# Changing a nanobody against a polymorphic toxin type 50 domain

The target is a polymorphic toxin type 50 domain-containing protein from Bacillota, and the sequence here may be just one domain of it. The binder is a 124-residue nanobody (VHH).

Target sequence: MLTGDADKLLDEFAATGTKVSEYKERVDFGQCIGKFYNIKTGLYEETTMGMITYGKNGAHIIPSNPNVY

Starting nanobody: DVQLVESGGGLVQPGGSLRLSCAYSGSTSGLKIMDWYRQAPGKERELVAGILLAGIGRADSTNYADSVKGRFTISRDSAKNTVYLQMNSLKPEDTAVYYCNAKSFTSTSRYDYWGQGTQVTVSS

Predicted complex (target, then binder):
Amino acid sequence: MLTGDADKLLDEFAATGTKVSEYKERVDFGQCIGKFYNIKTGLYEETTMGMITYGKNGAHIIPSNPNVY
Amino acid sequence: DVQLVESGGGLVQPGGSLRLSCAYSGSTSGLKIMDWYRQAPGKERELVAGILLAGIGRADSTNYADSVKGRFTISRDSAKNTVYLQMNSLKPEDTAVYYCNAKSFTSTSRYDYWGQGTQVTVSS
Repeated sequence: MLTGDADKLLDEFAATGTKVSEYKERVDFGQCIGKFYNIKTGLYEETTMGMITYGKNGAHIIPSNPNVY
Repeated sequence: DVQLVESGGGLVQPGGSLRLSCAYSGSTSGLKIMDWYRQAPGKERELVAGILLAGIGRADSTNYADSVKGRFTISRDSAKNTVYLQMNSLKPEDTAVYYCNAKSFTSTSRYDYWGQGTQVTVSS
């Protein structure tokens, strides 16, 4: 799902997004970061949006539906 | 390596205020989260407040334990590499050692750094 270097993306974009919940943020990376599953089309589609979660096993980037907040 | 220095603890009457400071230094470029924890005698350490450190020109994101919402405020002075905890309307239940914690992240790991703690005592 995520395409590209996660550590590189984190270095540039971590803590630049909008808080969604405790230690979770929604970020527009401004570049394609991978694909998300669109339940309405049934297809994996490219996105520039992702969720970053901060947990004990690291910061994780999940490509997200660009049309959902 | 990251070093954290807490200050501002002390003895205060119920209803009073204190401001804790946590100065961070060393290899700090990777820090993303700063938290305040507290631990009272015989109790488990608990999260009090946290801050997601934003880049220049952006607002930090904050969160609070329910027990301190409306009374405590976490903030940051990025120019001084210092995080603050403003504690108002203090209660005897707030008595604890307060610890500053800093977290840095990779895509697979989290690294925690801890201060030595500062005592806050709210006398009844």

The site takes in a target helix (A6, D7, L10, D11), the loops and strand segments from A14 to E25, and the stretch from Y54 to H60, where a loop joins two strands. Numbering is sequential along each chain, so it does not follow an antibody scheme.

All structures and binding outcomes here are computed, and none is measured in the lab. Each mutant is compared with the working design, meaning the best one so far. At first that is the starting nanobody, which has no reliable modelled position on the target.

## L31I, A54G and T106S

Relative to the working design, this mutant is predicted to bind about the same. The changes rearrange a hydrophobic side chain in CDR1 and remove a methyl group each from CDR2 and CDR3. The binder's placement remains uncertain, so there are no contacts to compare, and none of the changes is kept.

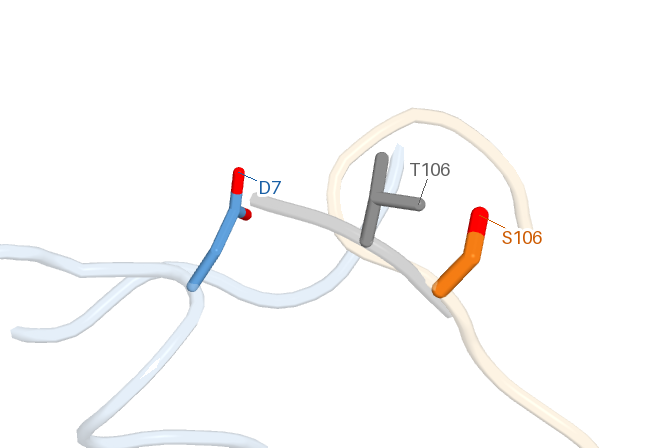
T106S is shown near target D7, with the old side chain in gray, the new one in orange and target residues in blue. Only one of the repeated predictions is pictured each time, with dashes for its possible hydrogen bonds; only those that persist from model to model count as bonds in the text.

## L52N, R58G and T106V

In comparison to the working design, this mutant shows a predicted loss of affinity. CDR2 trades a hydrophobic leucine for an amide and loses an arginine, while CDR3 loses a hydroxyl. Neither version docks convincingly, so contacts cannot explain the drop. The changes are discarded.

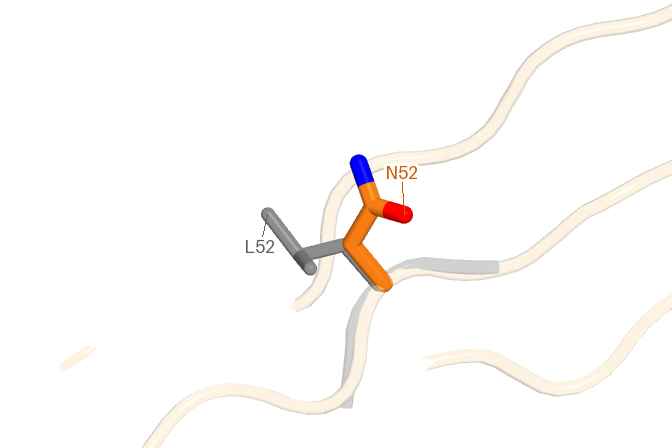
L52N is shown with the old binder laid onto the new pose and no target residue close enough to draw.

## F105Y

All told, the F105Y mutant is predicted to bind no differently. It adds a hydroxyl to an aromatic ring in CDR3. With the binding mode still unresolved, this says little about what the position prefers, and F105 stays.

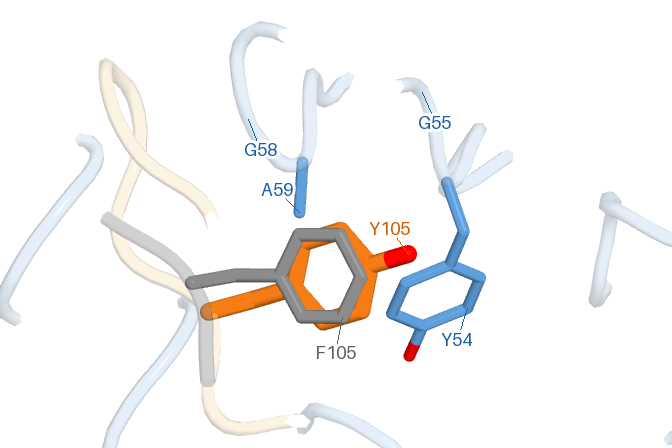
F105Y is shown with target Y54, G55, G58 and A59.

## I33F, D35N and S109D

For this mutant, we'd expect binding to be weaker than the working design's. CDR1 gains a ring and loses a negative charge, while CDR3 picks one up. There is no dependable interface in which to trace the cause, and all three changes are dropped.

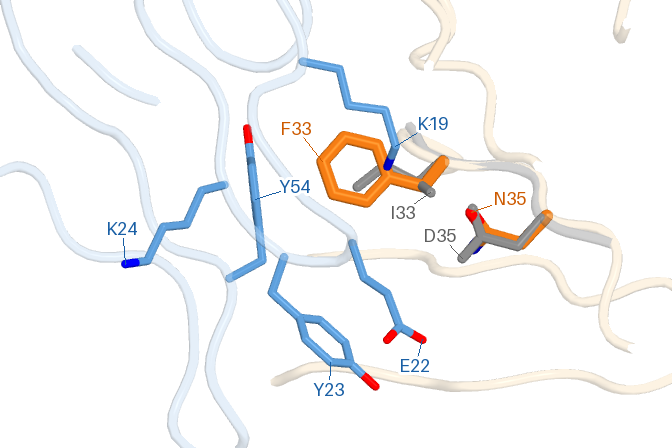
I33F and D35N are shown with target K19, E22, Y23, K24 and Y54, with the old binder laid onto the new pose.

## L52M

The L52M mutant's affinity is estimated to be close to that of the working design. The model does now place the binder, with M52 in CDR2 resting against target A15 and Y54. A flexible, nonpolar methionine is a reasonable partner for a methyl group and an aromatic ring, but the contact brings no clear predicted gain. L52 stays.

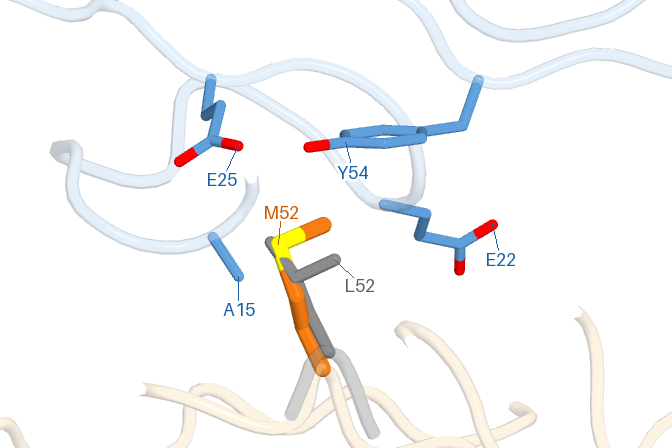
L52M is shown with target A15, E22, E25 and Y54.

## I33R, S107R and R110K

The predicted effect of these changes is unfavorable for binding. They add positive charge to CDR1 and CDR3 and swap one basic CDR3 residue for another. The binder has no trustworthy placement before or after, which leaves the loss unexplained. The starting nanobody remains the working design.

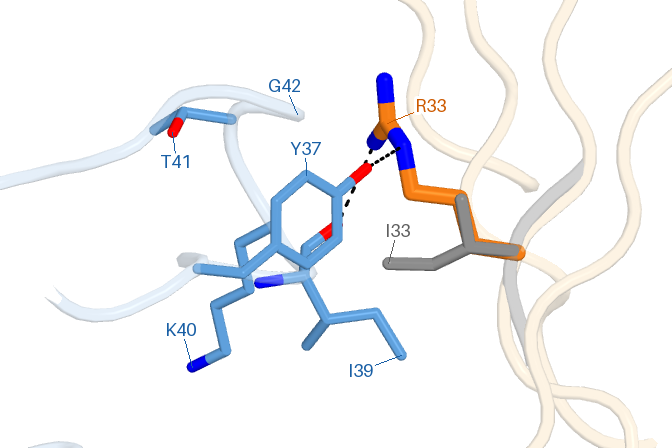
I33R is shown with target Y37, I39, K40, T41 and G42, with the old binder laid onto the new pose.

## G50W

Relative to the working design, G50W is expected to bind about the same. Where CDR2 had no side chain, a large indole now lies against target K19, E22 and Y23. Tryptophan can cover both a ring and the carbon stems of charged residues, yet a plausible contact need not improve the prediction. G50 stays.

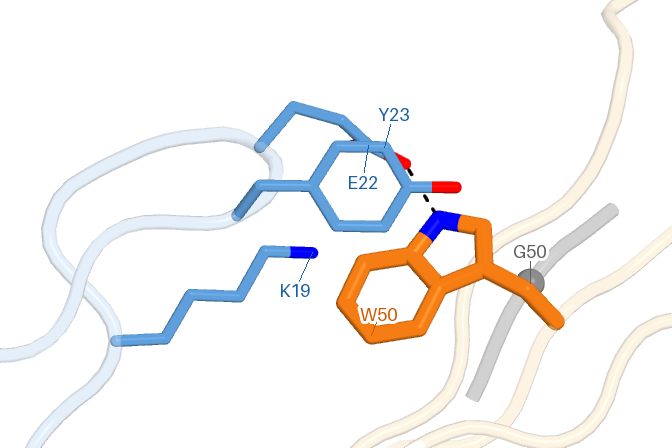
G50W is shown with target K19, E22 and Y23.

## K32R, S104A and T108S

In comparison to the working design, this mutant shows no real change in predicted affinity. It does settle on the target, with R32 in CDR1 leaning on target A14 and Y54. In CDR3, A104 makes no consistent contact and S108 only grazes target N57 and G58. The set is not carried forward.

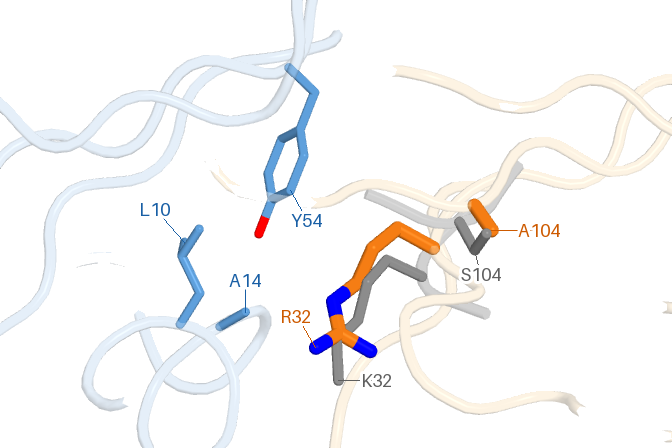
K32R and S104A are shown with target L10, A14 and Y54.

## L52F, A54W and T108S

All told, this mutant is predicted to bind more strongly, and it becomes the working design. The previously unplaced binder now has a defined interface. In CDR2, F52 sits against target Y54, and W54 spreads across target A15, K19 and E25. S108 in CDR3 again just brushes target N57 and G58.

The rings are the likely contributors, since phenylalanine pairs well with tyrosine and an indole covers far more surface than alanine does. This mutant alone cannot divide the credit among its changes.

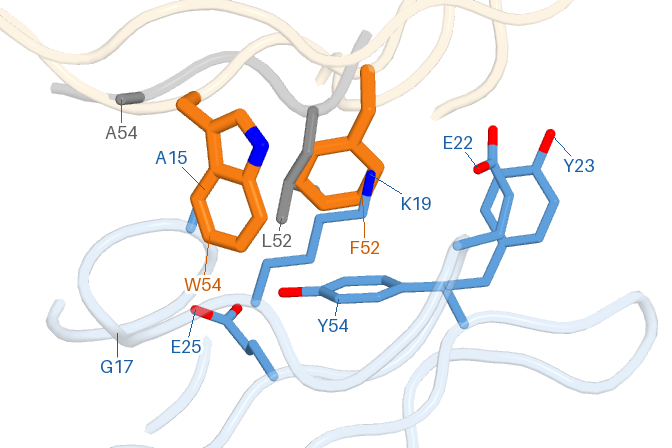
L52F and A54W are shown with target A15, G17, K19, E22, Y23, E25 and Y54.

## F52Y, R58Y and R110N

For this mutant, we'd expect binding to be much weaker than the working design's. Beforehand, binder F52 contacts target Y54, R58 hydrogen-bonds to the backbone of target G17, and R110 lies along target K56. Afterward, the model cannot place the binder reliably. An extra hydroxyl at 52 or the loss of either arginine could be responsible, and none of the changes is kept.

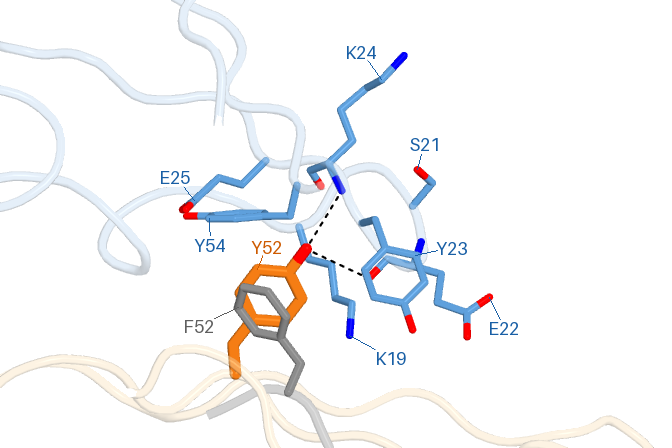
F52Y is shown with target K19, S21, E22, Y23, K24, E25 and Y54.

## W54A

The W54A mutant's affinity is estimated to be lower than that of the working design. Going back to alanine removes the ring that covers target A15, K19 and E25, and the binding mode becomes uncertain again. This isolates one of the earlier changes: F52 and S108 do not hold the modelled complex together without the tryptophan. Its broad, flat surface probably helps seat CDR2, and W54 stays.

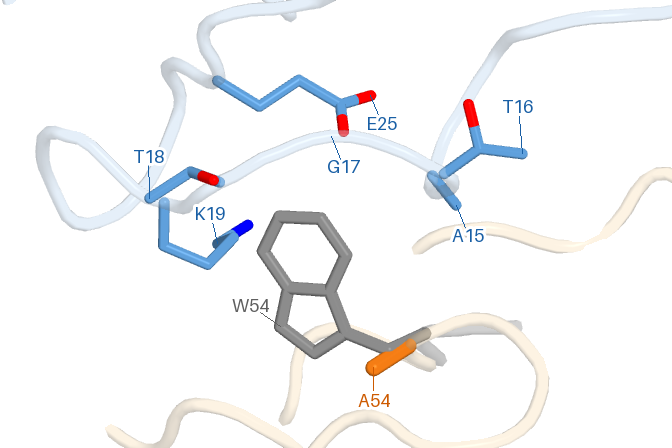
W54A is shown with target A15, T16, G17, T18, K19 and E25.

## F52Y, T106I and S107G

The predicted effect here is strongly unfavorable for binding. In the working design, binder F52 meets target Y54, and T106 makes a backbone-to-backbone hydrogen bond with target A59. Binder S107 touches target A6 and hydrogen-bonds to target D7 through both side chain and backbone. The mutant has no reliable docking.

Glycine removes the hydroxyl that suits D7 and may loosen CDR3. F52Y is also common to both large losses so far, which makes it a suspect without isolating it. The working design stands.

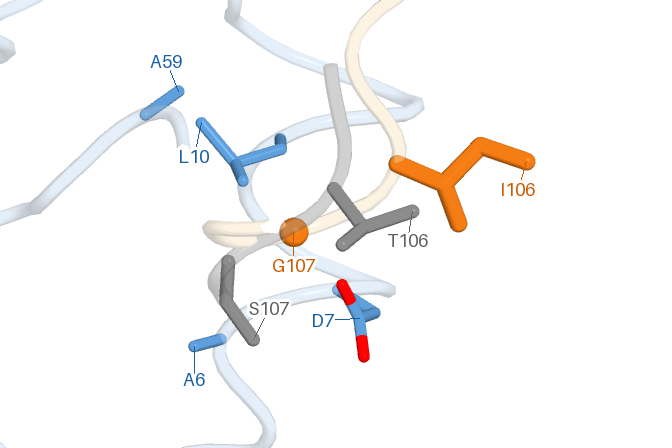
S107G and T106I are shown with target A6, D7, L10 and A59, with the mutant laid onto the earlier design's pose.

## G55A

Relative to the working design, G55A is predicted to bind better, and it is carried forward. Binder position 55 in CDR2 makes the same backbone-to-backbone hydrogen bond with target A15 before and after, so the contacts do not explain the gain. Alanine allows fewer backbone shapes than glycine and may hold the loop closer to its bound form.

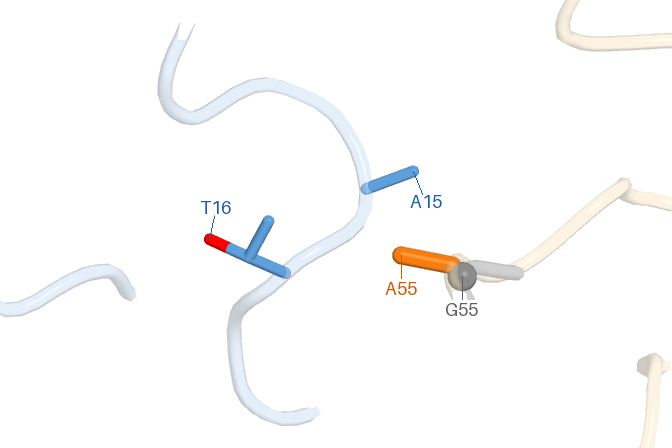
Binder G55A is shown with target A15 and T16.

## R110F

In comparison to the working design, R110F shows a large predicted loss of affinity. The CDR3 arginine lies along target K56, whereas the phenylalanine meets target Y23, Y54, G55 and G58, and the binder shifts position.

CDR1 changes partners too. Binder K32 leaves target A14 and A15 for a salt bridge with target D11, binder I33 moves from target Y23 to A15, and binder D35 forms a salt bridge with target K19. The new contacts apparently do not make up for the arrangement they replace, so R110 stays.

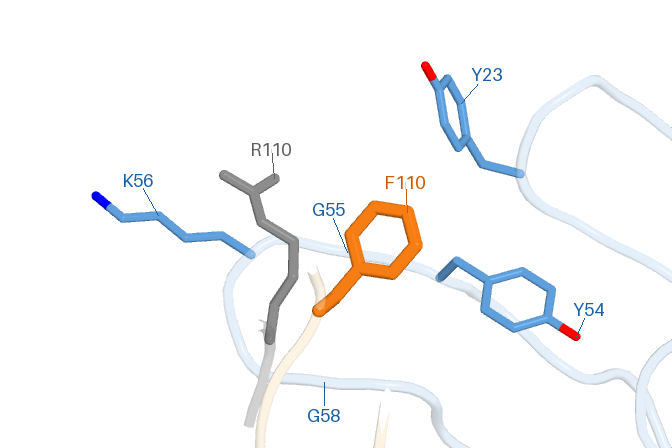
R110F is shown with target Y23, Y54, G55, K56 and G58.

## I33K, F105L and S109D

All told, this mutant is predicted to bind far more weakly. In the working design, binder I33 rests on target Y23, F105 fits against target Y54, G55, G58 and A59, and S109 skims target N57 and G58. The mutant loses that defined placement.

Glycines leave backbone exposed for a flat ring to lie on, and leucine may cover it less well. New charges at 33 and 109 could also be costly. These causes cannot be separated, and the set is dropped.

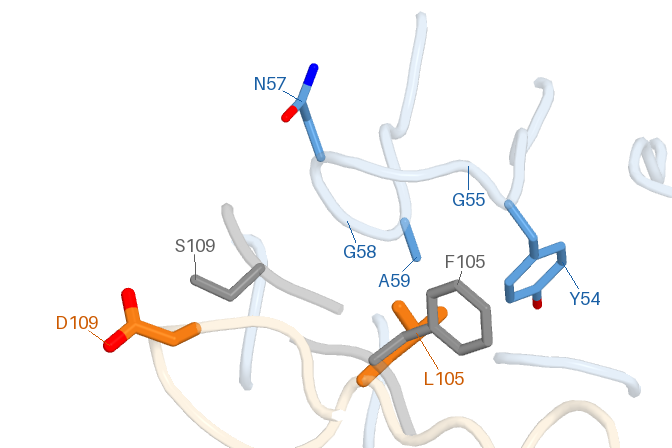
F105L and S109D are shown with target Y54, G55, N57, G58 and A59, with the mutant laid onto the earlier design's pose.

## R110K

For the R110K mutant, we'd expect binding to be weaker than the working design's. Lysine keeps both the positive charge and the contact with target K56, so neither accounts for the loss. Since phenylalanine also fares worse, the position may need arginine's particular combination of reach and a flat, polar tip. R110 is retained.

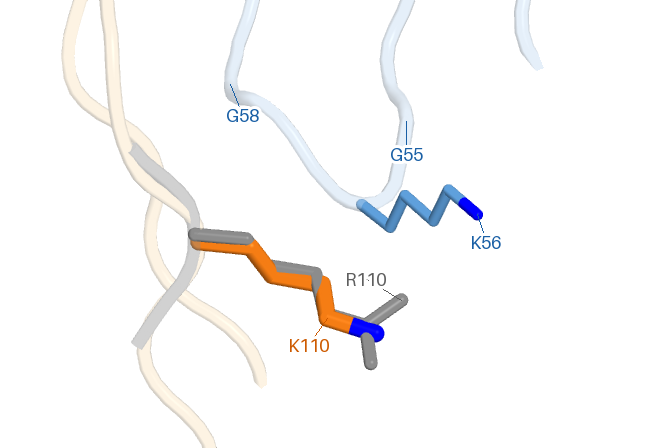
R110K is shown with target G55, K56 and G58.

## F52V

The F52V mutant's affinity is estimated to be far lower than that of the working design. Binder F52 nestles against target A15 and Y54, while the shorter valine loses both and only just reaches target E22. Being hydrophobic is apparently not enough here, and the side chain probably has to be long enough to fill the space. F52 stays.

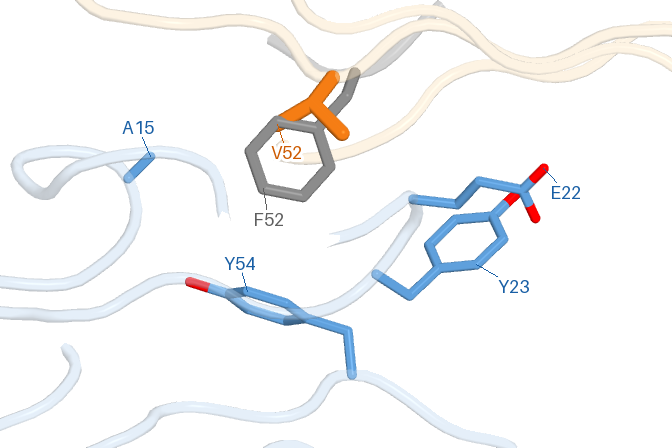
F52V is shown with target A15, E22, Y23 and Y54.

## G30R

The predicted effect of G30R is favorable for binding, and this mutant becomes the working design. The CDR1 glycine has no lasting contact with the target, whereas arginine forms a salt bridge with D11 on the target helix. In CDR3, binder S109 also gains a backbone-to-backbone hydrogen bond with target N57. The likely benefit is that a long, positive side chain reaches an acidic residue from an unused position, with no existing contact given up.

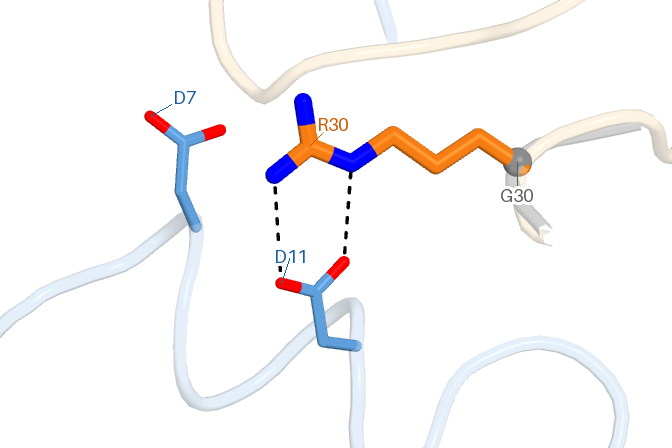
G30R is shown with target D7 and D11.

## R58K

Relative to the working design, R58K is predicted to bind about the same. The CDR2 arginine hydrogen-bonds to the backbone of target T16 and G17. Lysine keeps the G17 bond and simply rests against T16. Binder A55 also comes to touch target T16, while framework N63 loses its packing against target E22. These small trades seem to cancel, and R58 stays.

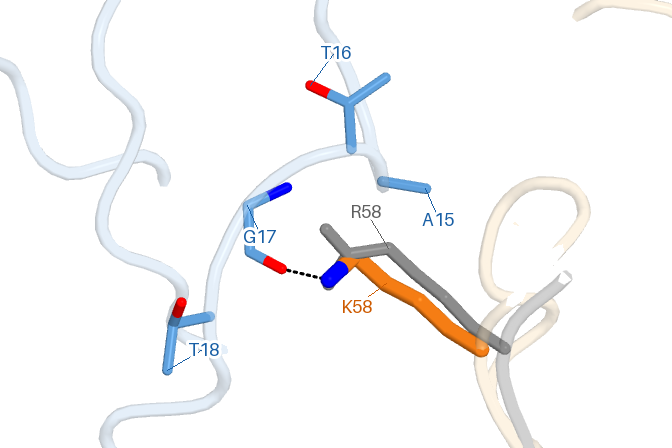
R58K is shown with target A15, T16, G17 and T18.

## The resulting design

The best design overall carries G30R, L52F, A54W, G55A and T108S. It is predicted to bind far better than the starting nanobody, and its modelled interface is a confident one.

Final sequence: DVQLVESGGGLVQPGGSLRLSCAYSGSTSRLKIMDWYRQAPGKERELVAGIFLWAIGRADSTNYADSVKGRFTISRDSAKNTVYLQMNSLKPEDTAVYYCNAKSFTSSSRYDYWGQGTQVTVSS

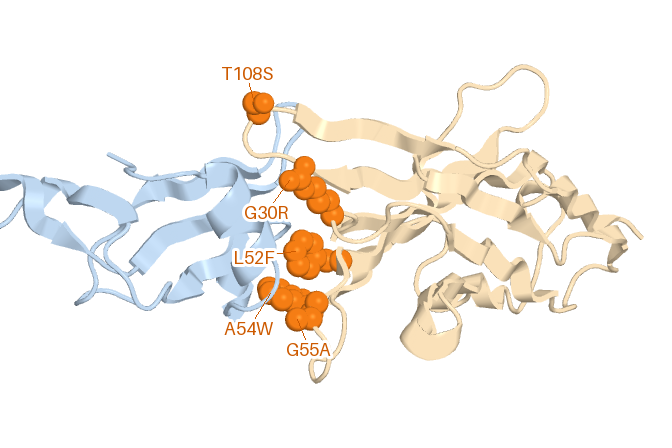
The whole final complex is shown with the target in pale blue, the binder in pale orange and the side chains that differ from the start as orange spheres.

## What this target wants from a binder

The predictions favor large rings in CDR2: phenylalanine at binder 52 against target A15 and Y54, and tryptophan at 54 across target A15, G17, K19 and E25. Shrinking either to a small aliphatic residue lowers predicted binding. Alanine is preferred to glycine at binder 55, and either arginine or lysine at binder 58 can hydrogen-bond to the backbone of the neighboring target loop.

In CDR1, the predictions favor arginine at 30 to pair with target D11. Alongside it, binder K32 contacts target A14, A15 and Y54, and binder I33 contacts target Y23. Framework N63 hydrogen-bonds to target E22 and Y23.

In CDR3, they favor arginine at 110 beside target K56, over both lysine and phenylalanine. Binder F105 covers target Y54, G55, G58 and A59, binder S107 hydrogen-bonds to target D7, and the backbones of binder T106 and S109 pair with target A59 and N57. None of these four is changed alone in a well-placed design, so their side-chain needs are less certain, and T108S has no demonstrated benefit of its own.

Beyond small residues at 52 and 54 and replacements for R110, be wary of F52Y, S109D and a positive charge at binder 33. Each appears only in mutants predicted to bind worse, though always alongside other changes.